# A nanobody against the helical surface of YlbF

The surface this nanobody covers is largely helical, a mix of aromatic, aliphatic and polar side chains with some loop at its edges. It belongs to the cell fate regulator YlbF, a Bacillota protein of the YheA/YmcA/DUF963 family. Every structure and every binding effect described here is computed, not measured.

Target sequence: MGYIHELAHKLAKALQASPENQTFQEARRRVKADSRAEKQLLALRSKQWELAALQAQGKTPDAEHLKALQELAAAVQANPVAREYVEAEAQLTQLWSEINRILAEALGLPVAAQGSGPGR

Starting nanobody (VHH), 126 residues: QVQLQESGGGLVQAGGSLRLSCAASGSNLLTQGYGWYRQAPGKEREFVAGISPFQETIYADSVKGRFTISRDNAKNTVYLQMNSLKPEDTAVYYCAVFRSFSLTAVSMISKDKYYWGQGTQVTVSS

Predicted starting complex, target first:
């Protein structure tokens, strides 16, 4: 196993032990044990993914769709188990994106846009 | 740029199974989620199943327990295992790549966050 593979394994261990991953795995476990939080998160994600389907068809979501998204987001925000999961997922996703950007830039590979992320 | 190619569609009798594949190329997709959507004749495109970069899965109620989404990061490929197929599952199935969602309004209405494949036809006969 070569030197680059050793570094890759060290990075994997650091990611596994990272505060971001530890917080995410704990939050995920709490959601799986809490059917109310799980239902809220599924409802919110389903509505967000409906928006993606509308946008793929060149359609704009109507006011009723946006109101439903806002109400589901508010319900998630009001439930600590659900809210902490979304926050932890975002933090871990950000860390993973930063690592992939570093690697892609080193190889001269394209980097996917991060949106309004953490310029975040 | 990202290119997505769906495969594995076809004609199957009710109660049968199909496995759809979505091969992704063009960039590193480990930080992005994948989704399967479908569009039946005369209907709007609808969400079927999604998988996050961290293997979290979500299913539409209509397919829960029958369909399984999975991903193989080494092959940059996403699968949809469809069991116990019904005639109402007849549709063109699309693979899509999307970012993780957030709770901010800006993220919920952002355009151009998704890449789509060309689709594969699934037809379930009675």
């Amino acid at each position: 196993m070569g030197y680059i593979h050793e570094l890759a394994h060290k990075l994997a261990k650091a990611l596994q032990a990272s505060p971001e991953n530890q917080t995410f795995q704990e939050a995920r476990r709490r959601v799986k044990a809490d059917s109310r939080a799980e239902k809220q998160l599924l409802a919110l994600r389903s509505k967000q993914w409906e928006l993606a389907a509308l946008q793929a068809q060149g359609k704009t979501p109507d006011a009723e769709h946006l109101k439903a998204l806002q109400e589901l987001a508010a319900a998630v925000q009001a439930n600590p188990v659900a809210r902490e999961y979304v926050e932890a997922e975002a933090q871990l996703t950000q860390l993973w994106s930063e690592i992939n950007r570093i690697l892609a830039e080193a190889l001269g590979l394209p980097v996917a846009a991060q949106g309004s992320g953490p310029g975040r | 740029q990202v290119q997505l190619q769906e495969s594995g569609g076809g004609l199957v009798q009710a109660g049968g199974s199909l496995r759809l594949s979505c091969a992704a190329s063009g960039s590193n997709l480990l930080t992005q989620g994948y989704g399967w959507y479908r569009q039946a004749p005369g209907k709007e495109r609808e969400f079927v199943a999604g998988i996050s970069p961290f293997q979290e899965t979500i299913y539409a109620d209509s397919v829960k327990g029958r369909f399984t989404i999975s991903r193989d990061n080494a092959k940059n490929t996403v699968y949809l295992q469809m069991n116990s197929l019904k005639p109402e599952d007849t549709a063109v199935y699309y693979c899509a790549v999307f970012r993780s969602f957030s709770l901010t309004a800006v993220s919920m209405i952002s355009k151009d966050k998704y890449y789509w494949g060309q689709g594969t036809q699934v037809t379930v006969s009675s």

Residues are numbered sequentially along each chain, not by an antibody scheme. In the starting model, the binder's CDR1 and CDR2 loops lie against target Trp96, while CDR3 and part of the framework cover the stretch from target Trp49 to Gln57. Each step makes one substitution in the baseline, meaning the best design so far, and is judged against it.

## CDR2 beside target Trp96

Is the variant with binder Phe54 changed to Tyr expected to bind the target worse? Yes, far worse. Phe54 rests against target Leu92, Thr93 and Trp96, whereas the Tyr variant cannot be placed on the target with confidence. The only addition is a hydroxyl, so a reasonable inference is that this mostly nonpolar spot lacks either room or a hydrogen-bond partner for it. The baseline keeps Phe54.

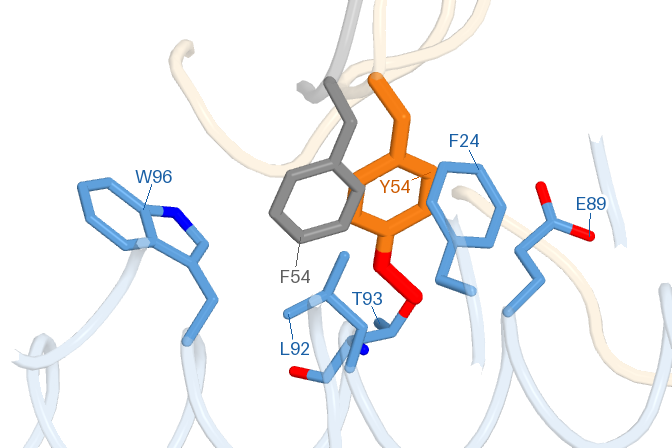
Binder Phe54 to Tyr near target Leu92, Thr93 and Trp96, with the old side chain in gray, the new one in orange and target residues in blue. Here and below, any dashes link polar atoms that lie close in one sampled model; a bond that most other predictions lack is treated as absent in the text.

Does Phe54 to Ile strengthen the binder's predicted hold? No, it stays roughly where it was. The pose shifts, and Ile keeps target Leu92 and Trp96 while trading Thr93 for Phe24. The site seems to need a nonpolar side chain, though not necessarily a ring. Phe54 stays.

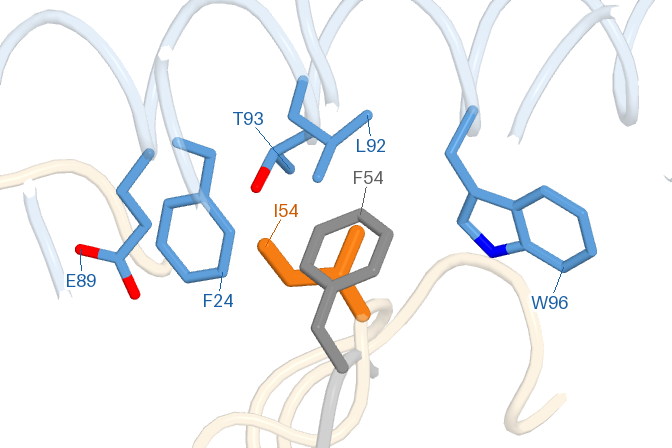
Binder Phe54 to Ile, with target Phe24, Leu92, Thr93 and Trp96.

## CDR3 along the target's helices

Does binder Phe98 to Tyr weaken or strengthen predicted binding? Neither; it holds steady. Phe98 lies against target Trp49, and Tyr reaches Ala52 as well. The pose moves, however, and binder Asn28 loses its hydrogen bond to target Asn100 while binder Ile58 leaves target Trp49. Gains and losses may cancel, and the baseline is unchanged.

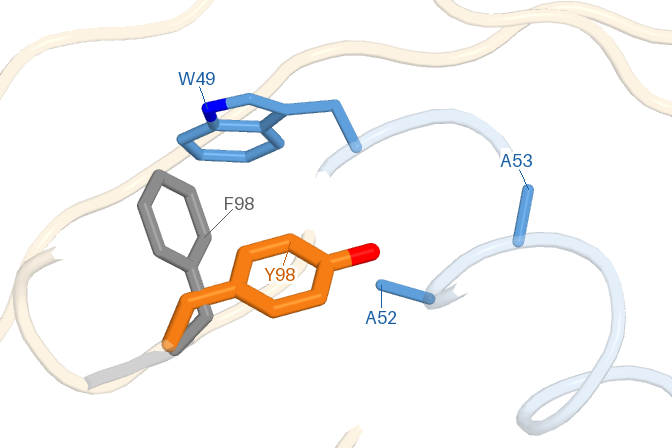
Binder Phe98 to Tyr, with target Trp49, Ala52 and Ala53.

Would binder Leu103 to Phe help or hurt the modelled interaction? Neither, really. Leu103 has no consistent contact here, while Phe nestles among target Leu41, Leu44, Arg45, Tyr85, Val86 and Glu89 and makes a backbone hydrogen bond to Gln48. Elsewhere, binder Ile58 reaches target Ser46, and binder Arg99 hydrogen-bonds to the backbone of target Ala112. The contacts do not explain why so much brings no benefit. The substitution is not kept.

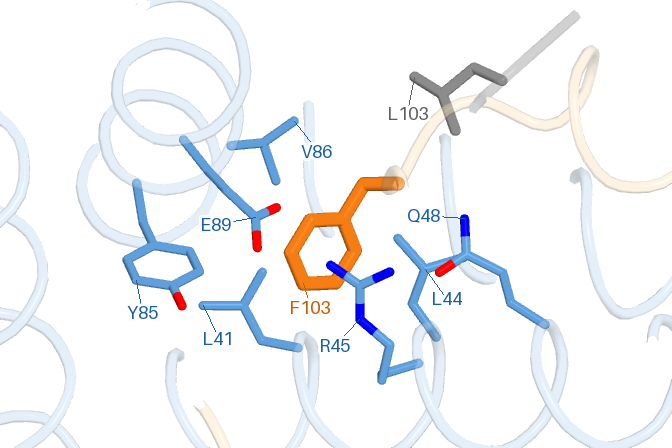
Binder Leu103 to Phe, with the old binder overlaid on the new pose, among target Leu41, Leu44, Arg45, Gln48, Tyr85, Val86 and Glu89.

Which word fits the predicted binding of the Leu103 to Ser variant, stronger or weaker? Neither; it is about equal. Ser touches target Val86, and binder Asn28 again loses its bond to target Asn100. Since a large aromatic and a small polar residue fare alike, this position probably contributes little in this baseline. Leu103 remains.

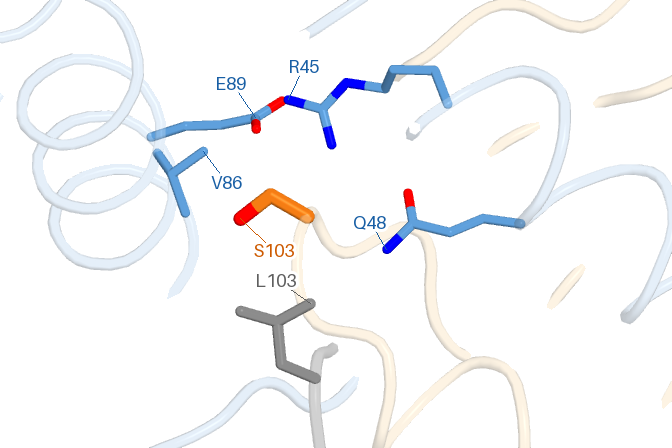
Binder Leu103 to Ser, with the old binder overlaid on the new pose, near target Arg45, Gln48, Val86 and Glu89.

## CDR1 and the edge of CDR2

True or false: with Asn28 to Trp, the binder is predicted to bind less well than the baseline? False; it does about as well. The hydrogen bond to target Asn100 gives way to packing against Asn100 and Ala104. In the shifted pose, binder Phe54 leaves target Trp96 and meets Glu89. The hydrogen bond looks replaceable, but with no gain the baseline keeps Asn28.

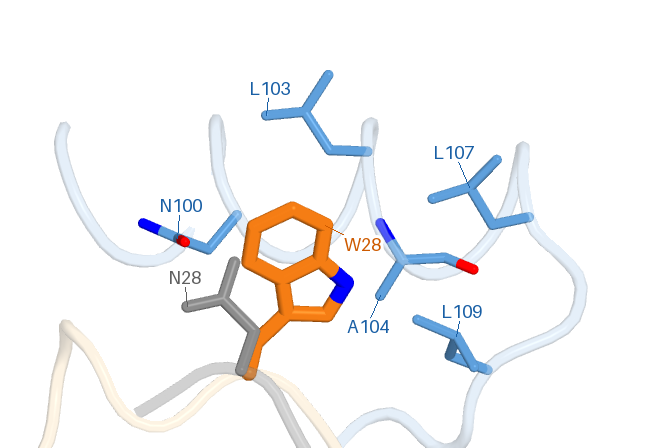
Binder Asn28 to Trp, with target Asn100, Leu103 and Ala104.

Is the binder Leu30 to Arg variant going to bind worse in the model? Yes, worse. Leu30 lies against target Trp96 and hydrogen-bonds to it through the backbone, while the Arg variant yields no reliable pose. Arg has the same backbone, so the likely trouble is a long, charged side chain replacing a compact, greasy one beside the indole ring. Leu30 is retained.

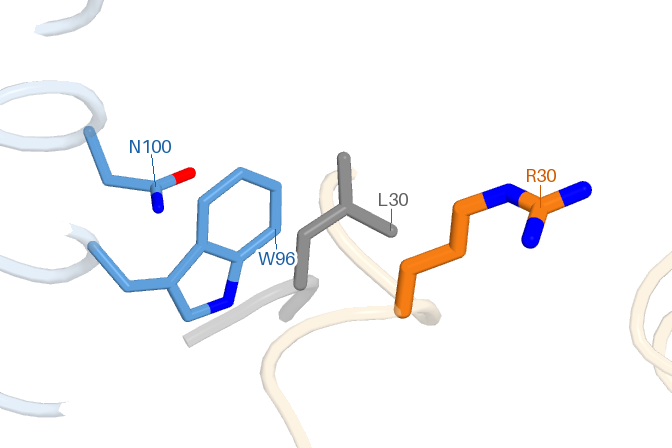
Binder Leu30 to Arg, with target Trp96 and Asn100.

Does binder Glu56 to Phe strengthen the computed grip on the target? No, it weakens. Glu56 both touches target Arg28 and forms a salt bridge with it, and with Phe the placement of the binder becomes uncertain. Losing the charge pair is a plausible cause, although the ring's bulk could also matter. Glu56 stays.

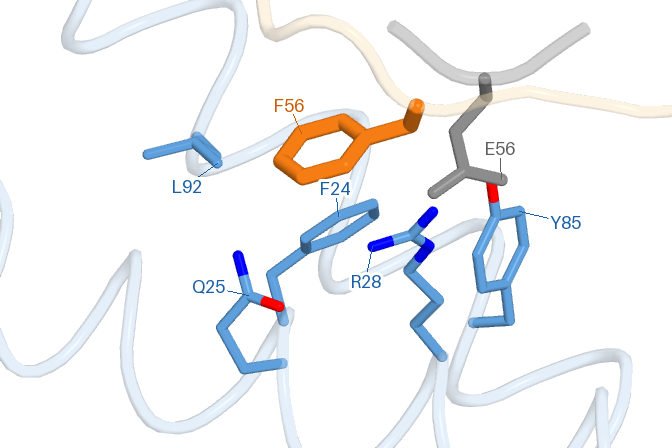
Binder Glu56 to Phe, with target Phe24, Gln25 and Arg28.

Does binder Gly33 to His weaken or strengthen predicted binding? It strengthens it. Gly33 has no side chain and no lasting contact, whereas His sets its ring against target Trp49, probably filling unused space. Binder Arg99 also gains contact with target Ala112, and binder Met108 with target Leu51. The bond from binder Asn28 to target Asn100 disappears, another sign that it is dispensable. His33 joins the baseline.

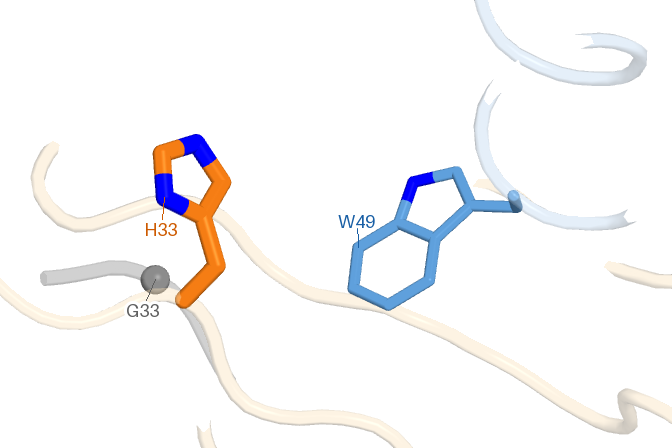
Binder Gly33 to His, with target Trp49.

Would binder Thr31 to Ala help or hurt the predicted interaction? Neither, to speak of. In the new baseline Thr31 sits against target Trp96 and Asn100, while Ala only grazes Trp96 and Ser97. Binder Met108 also loses target Leu51. Thr31's packing apparently adds little, but trimming it gains nothing, so Thr stays.

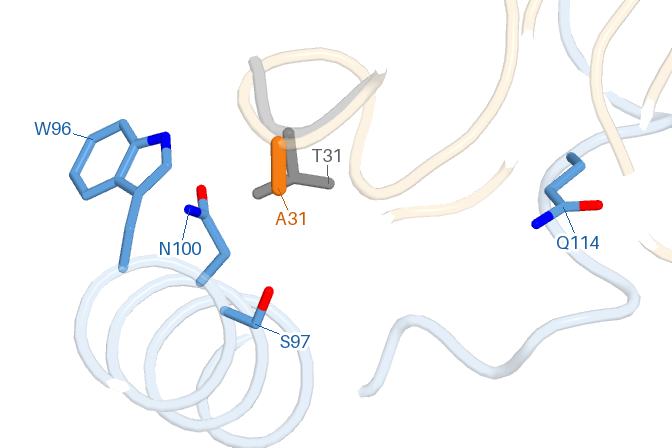
Binder Thr31 to Ala, with target Trp96, Ser97 and Asn100.

## Around target Trp49 and Trp96

Stronger or weaker: which describes predicted binding after binder Tyr114 to Leu? Stronger, by a large margin. Tyr114 touches target Ala52, Gln55 and Ala56 and hydrogen-bonds to Gln55. Leu gives up Gln55, keeps both alanines and reaches Trp49. Alanines leave a shallow, nonpolar patch on a helix, and Leu's shape may fit it more closely.

Elsewhere, binder Phe101 gains target Arg45, while binder Arg45 loses target Gln57 and binder Arg99 loses target Ala112. Leu114 is carried forward alongside His33.

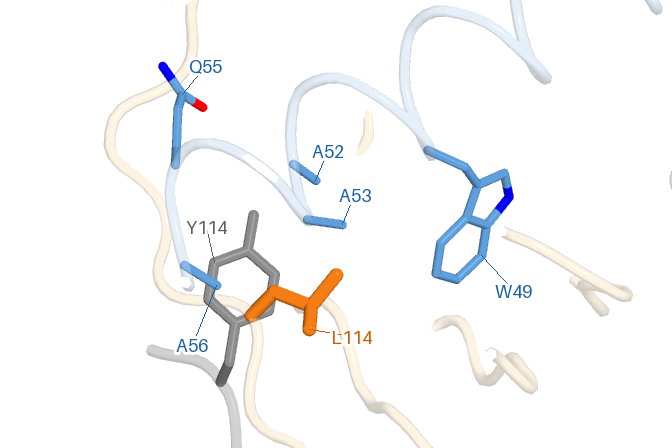
Binder Tyr114 to Leu, with target Trp49, Ala52, Gln55 and Ala56.

True or false: with Thr31 to Asn, the binder is no longer expected to match the baseline? True; it binds less well in the model. Asn keeps target Trp96 and swaps Asn100 for Ser97, to which it hydrogen-bonds. Binder Glu56 gains a salt bridge to target Lys32 but loses Phe24, and binder Phe54 moves from target Trp96 to Glu89.

Because Ala is tolerated here, the cost probably comes from accommodating Asn rather than from losing Thr. Disturbed CDR2 packing may contribute, though Phe54 makes the same move without penalty in the Asn28 to Trp step. Thr31 remains.

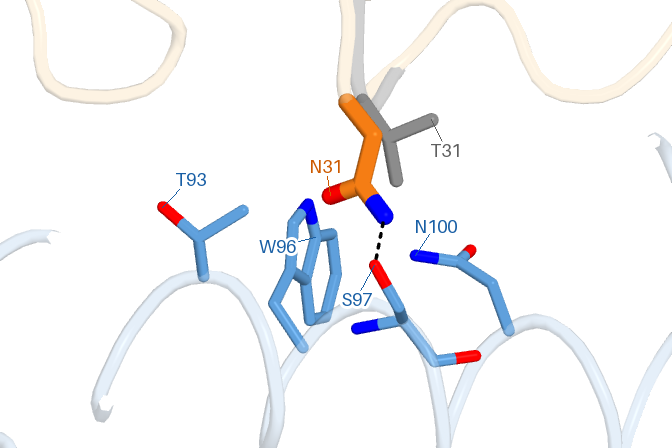
Binder Thr31 to Asn, with target Thr93, Trp96, Ser97 and Asn100.

Is the binder Phe101 to Leu variant predicted to bind worse? Yes, it is. Phe101 spans target Arg45, Gln48 and Trp49, while Leu reaches only the latter two. A new contact between binder Thr31 and target Ser97 does not make up the difference. The broad ring is probably needed to cover this stretch of helix, and the baseline keeps it.

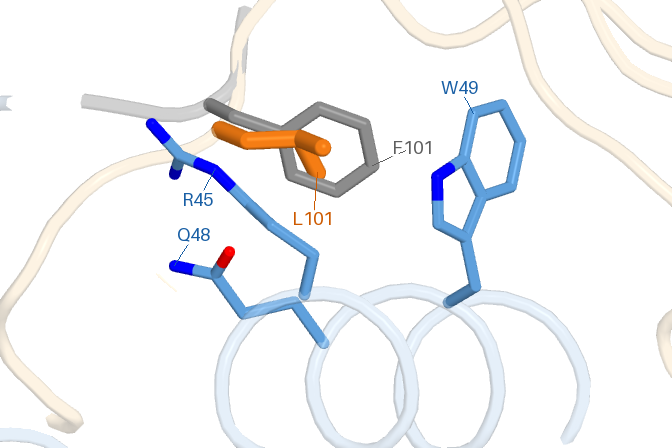
Binder Phe101 to Leu, with target Arg45, Gln48 and Trp49.

Does binder Leu114 to Ile strengthen the modelled hold? No, it gets weaker. Of target Trp49, Ala52 and Ala56, Ile retains only Ala56. The pose shifts, separating binder Phe101, Met108 and Trp116 from target Arg45, Gln48 and Ala56, respectively. Ile matches Leu in size but branches nearer the backbone, which suggests that shape matters here beyond hydrophobicity. Leu114 stays.

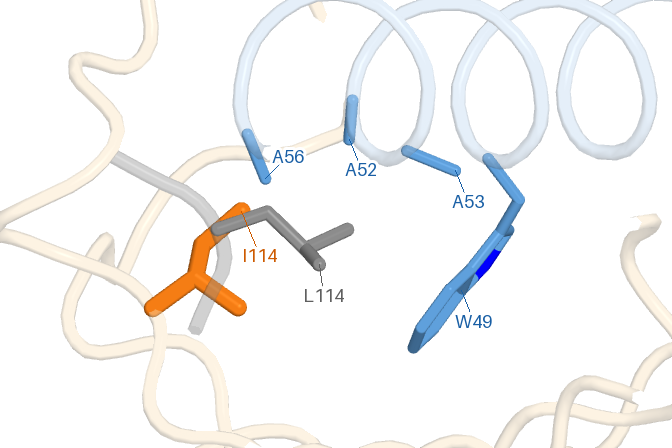
Binder Leu114 to Ile, with target Trp49, Ala52 and Ala56.

Does binder Phe98 to Leu weaken or strengthen predicted binding? It strengthens it. Phe98 by now presses on target Trp49 and Ala52, and Leu only brushes them. The gains lie elsewhere in CDR3: binder Leu103 trades target Val86 for Leu44, binder Ala105 reaches target Leu66, and binder Met108 meets target Ala52. Removing the ring, which the earlier Tyr variant keeps, may let the loop settle more closely. Leu98 is carried forward.

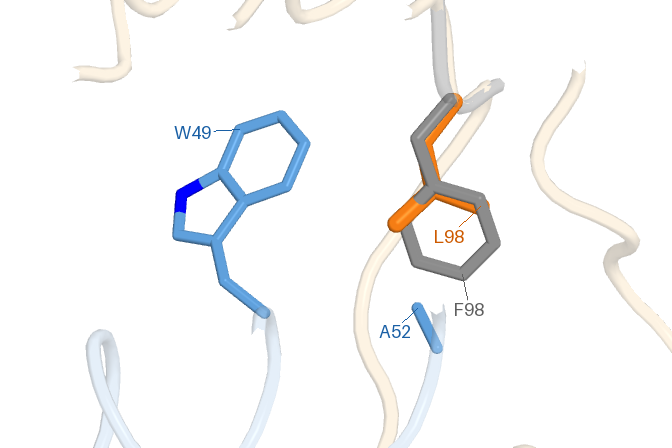
Binder Phe98 to Leu, with target Trp49 and Ala52.

## The whole interface

The best design overall combines Gly33 to His, Tyr114 to Leu and Phe98 to Leu. It is predicted to bind far better than the starting nanobody, and its interface is modelled with confidence.

Final sequence: QVQLQESGGGLVQAGGSLRLSCAASGSNLLTQHYGWYRQAPGKEREFVAGISPFQETIYADSVKGRFTISRDNAKNTVYLQMNSLKPEDTAVYYCAVLRSFSLTAVSMISKDKLYWGQGTQVTVSS

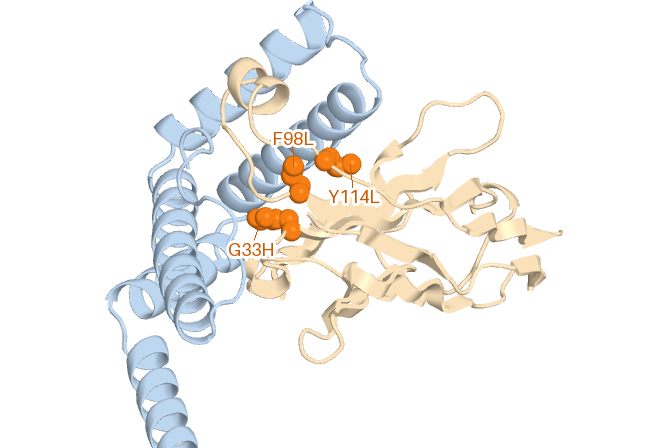
The final complex, with the target in pale blue, the binder in pale orange and the side chains at binder positions 33, 98 and 114 as orange spheres.

The predictions favor close packing around the target's two tryptophans. At target Trp49 and its neighbors, they favor His at binder position 33, an aromatic ring at 101 and Leu at 114, where both Tyr and Ile do worse. At 98, the smaller Leu is preferred once His33 and Leu114 are present. Binder framework residues Tyr37, Phe47 and Trp116 also cover this helix, though no step tests them.

At target Trp96, the predictions favor Leu at binder position 30 and a nonpolar Phe or Ile at 54, with Glu56 nearby to pair with target Arg28. Binder position 31 accepts Thr or Ala, and positions 28 and 103 tolerate the substitutions tried. The models argue against Tyr at 54, Arg at 30, Asn at 31, Phe at 56 and Leu at 101. They also warn against judging a design by added contacts alone: on this surface, a side chain that fits appears to matter more than one that touches more or adds a hydrogen bond.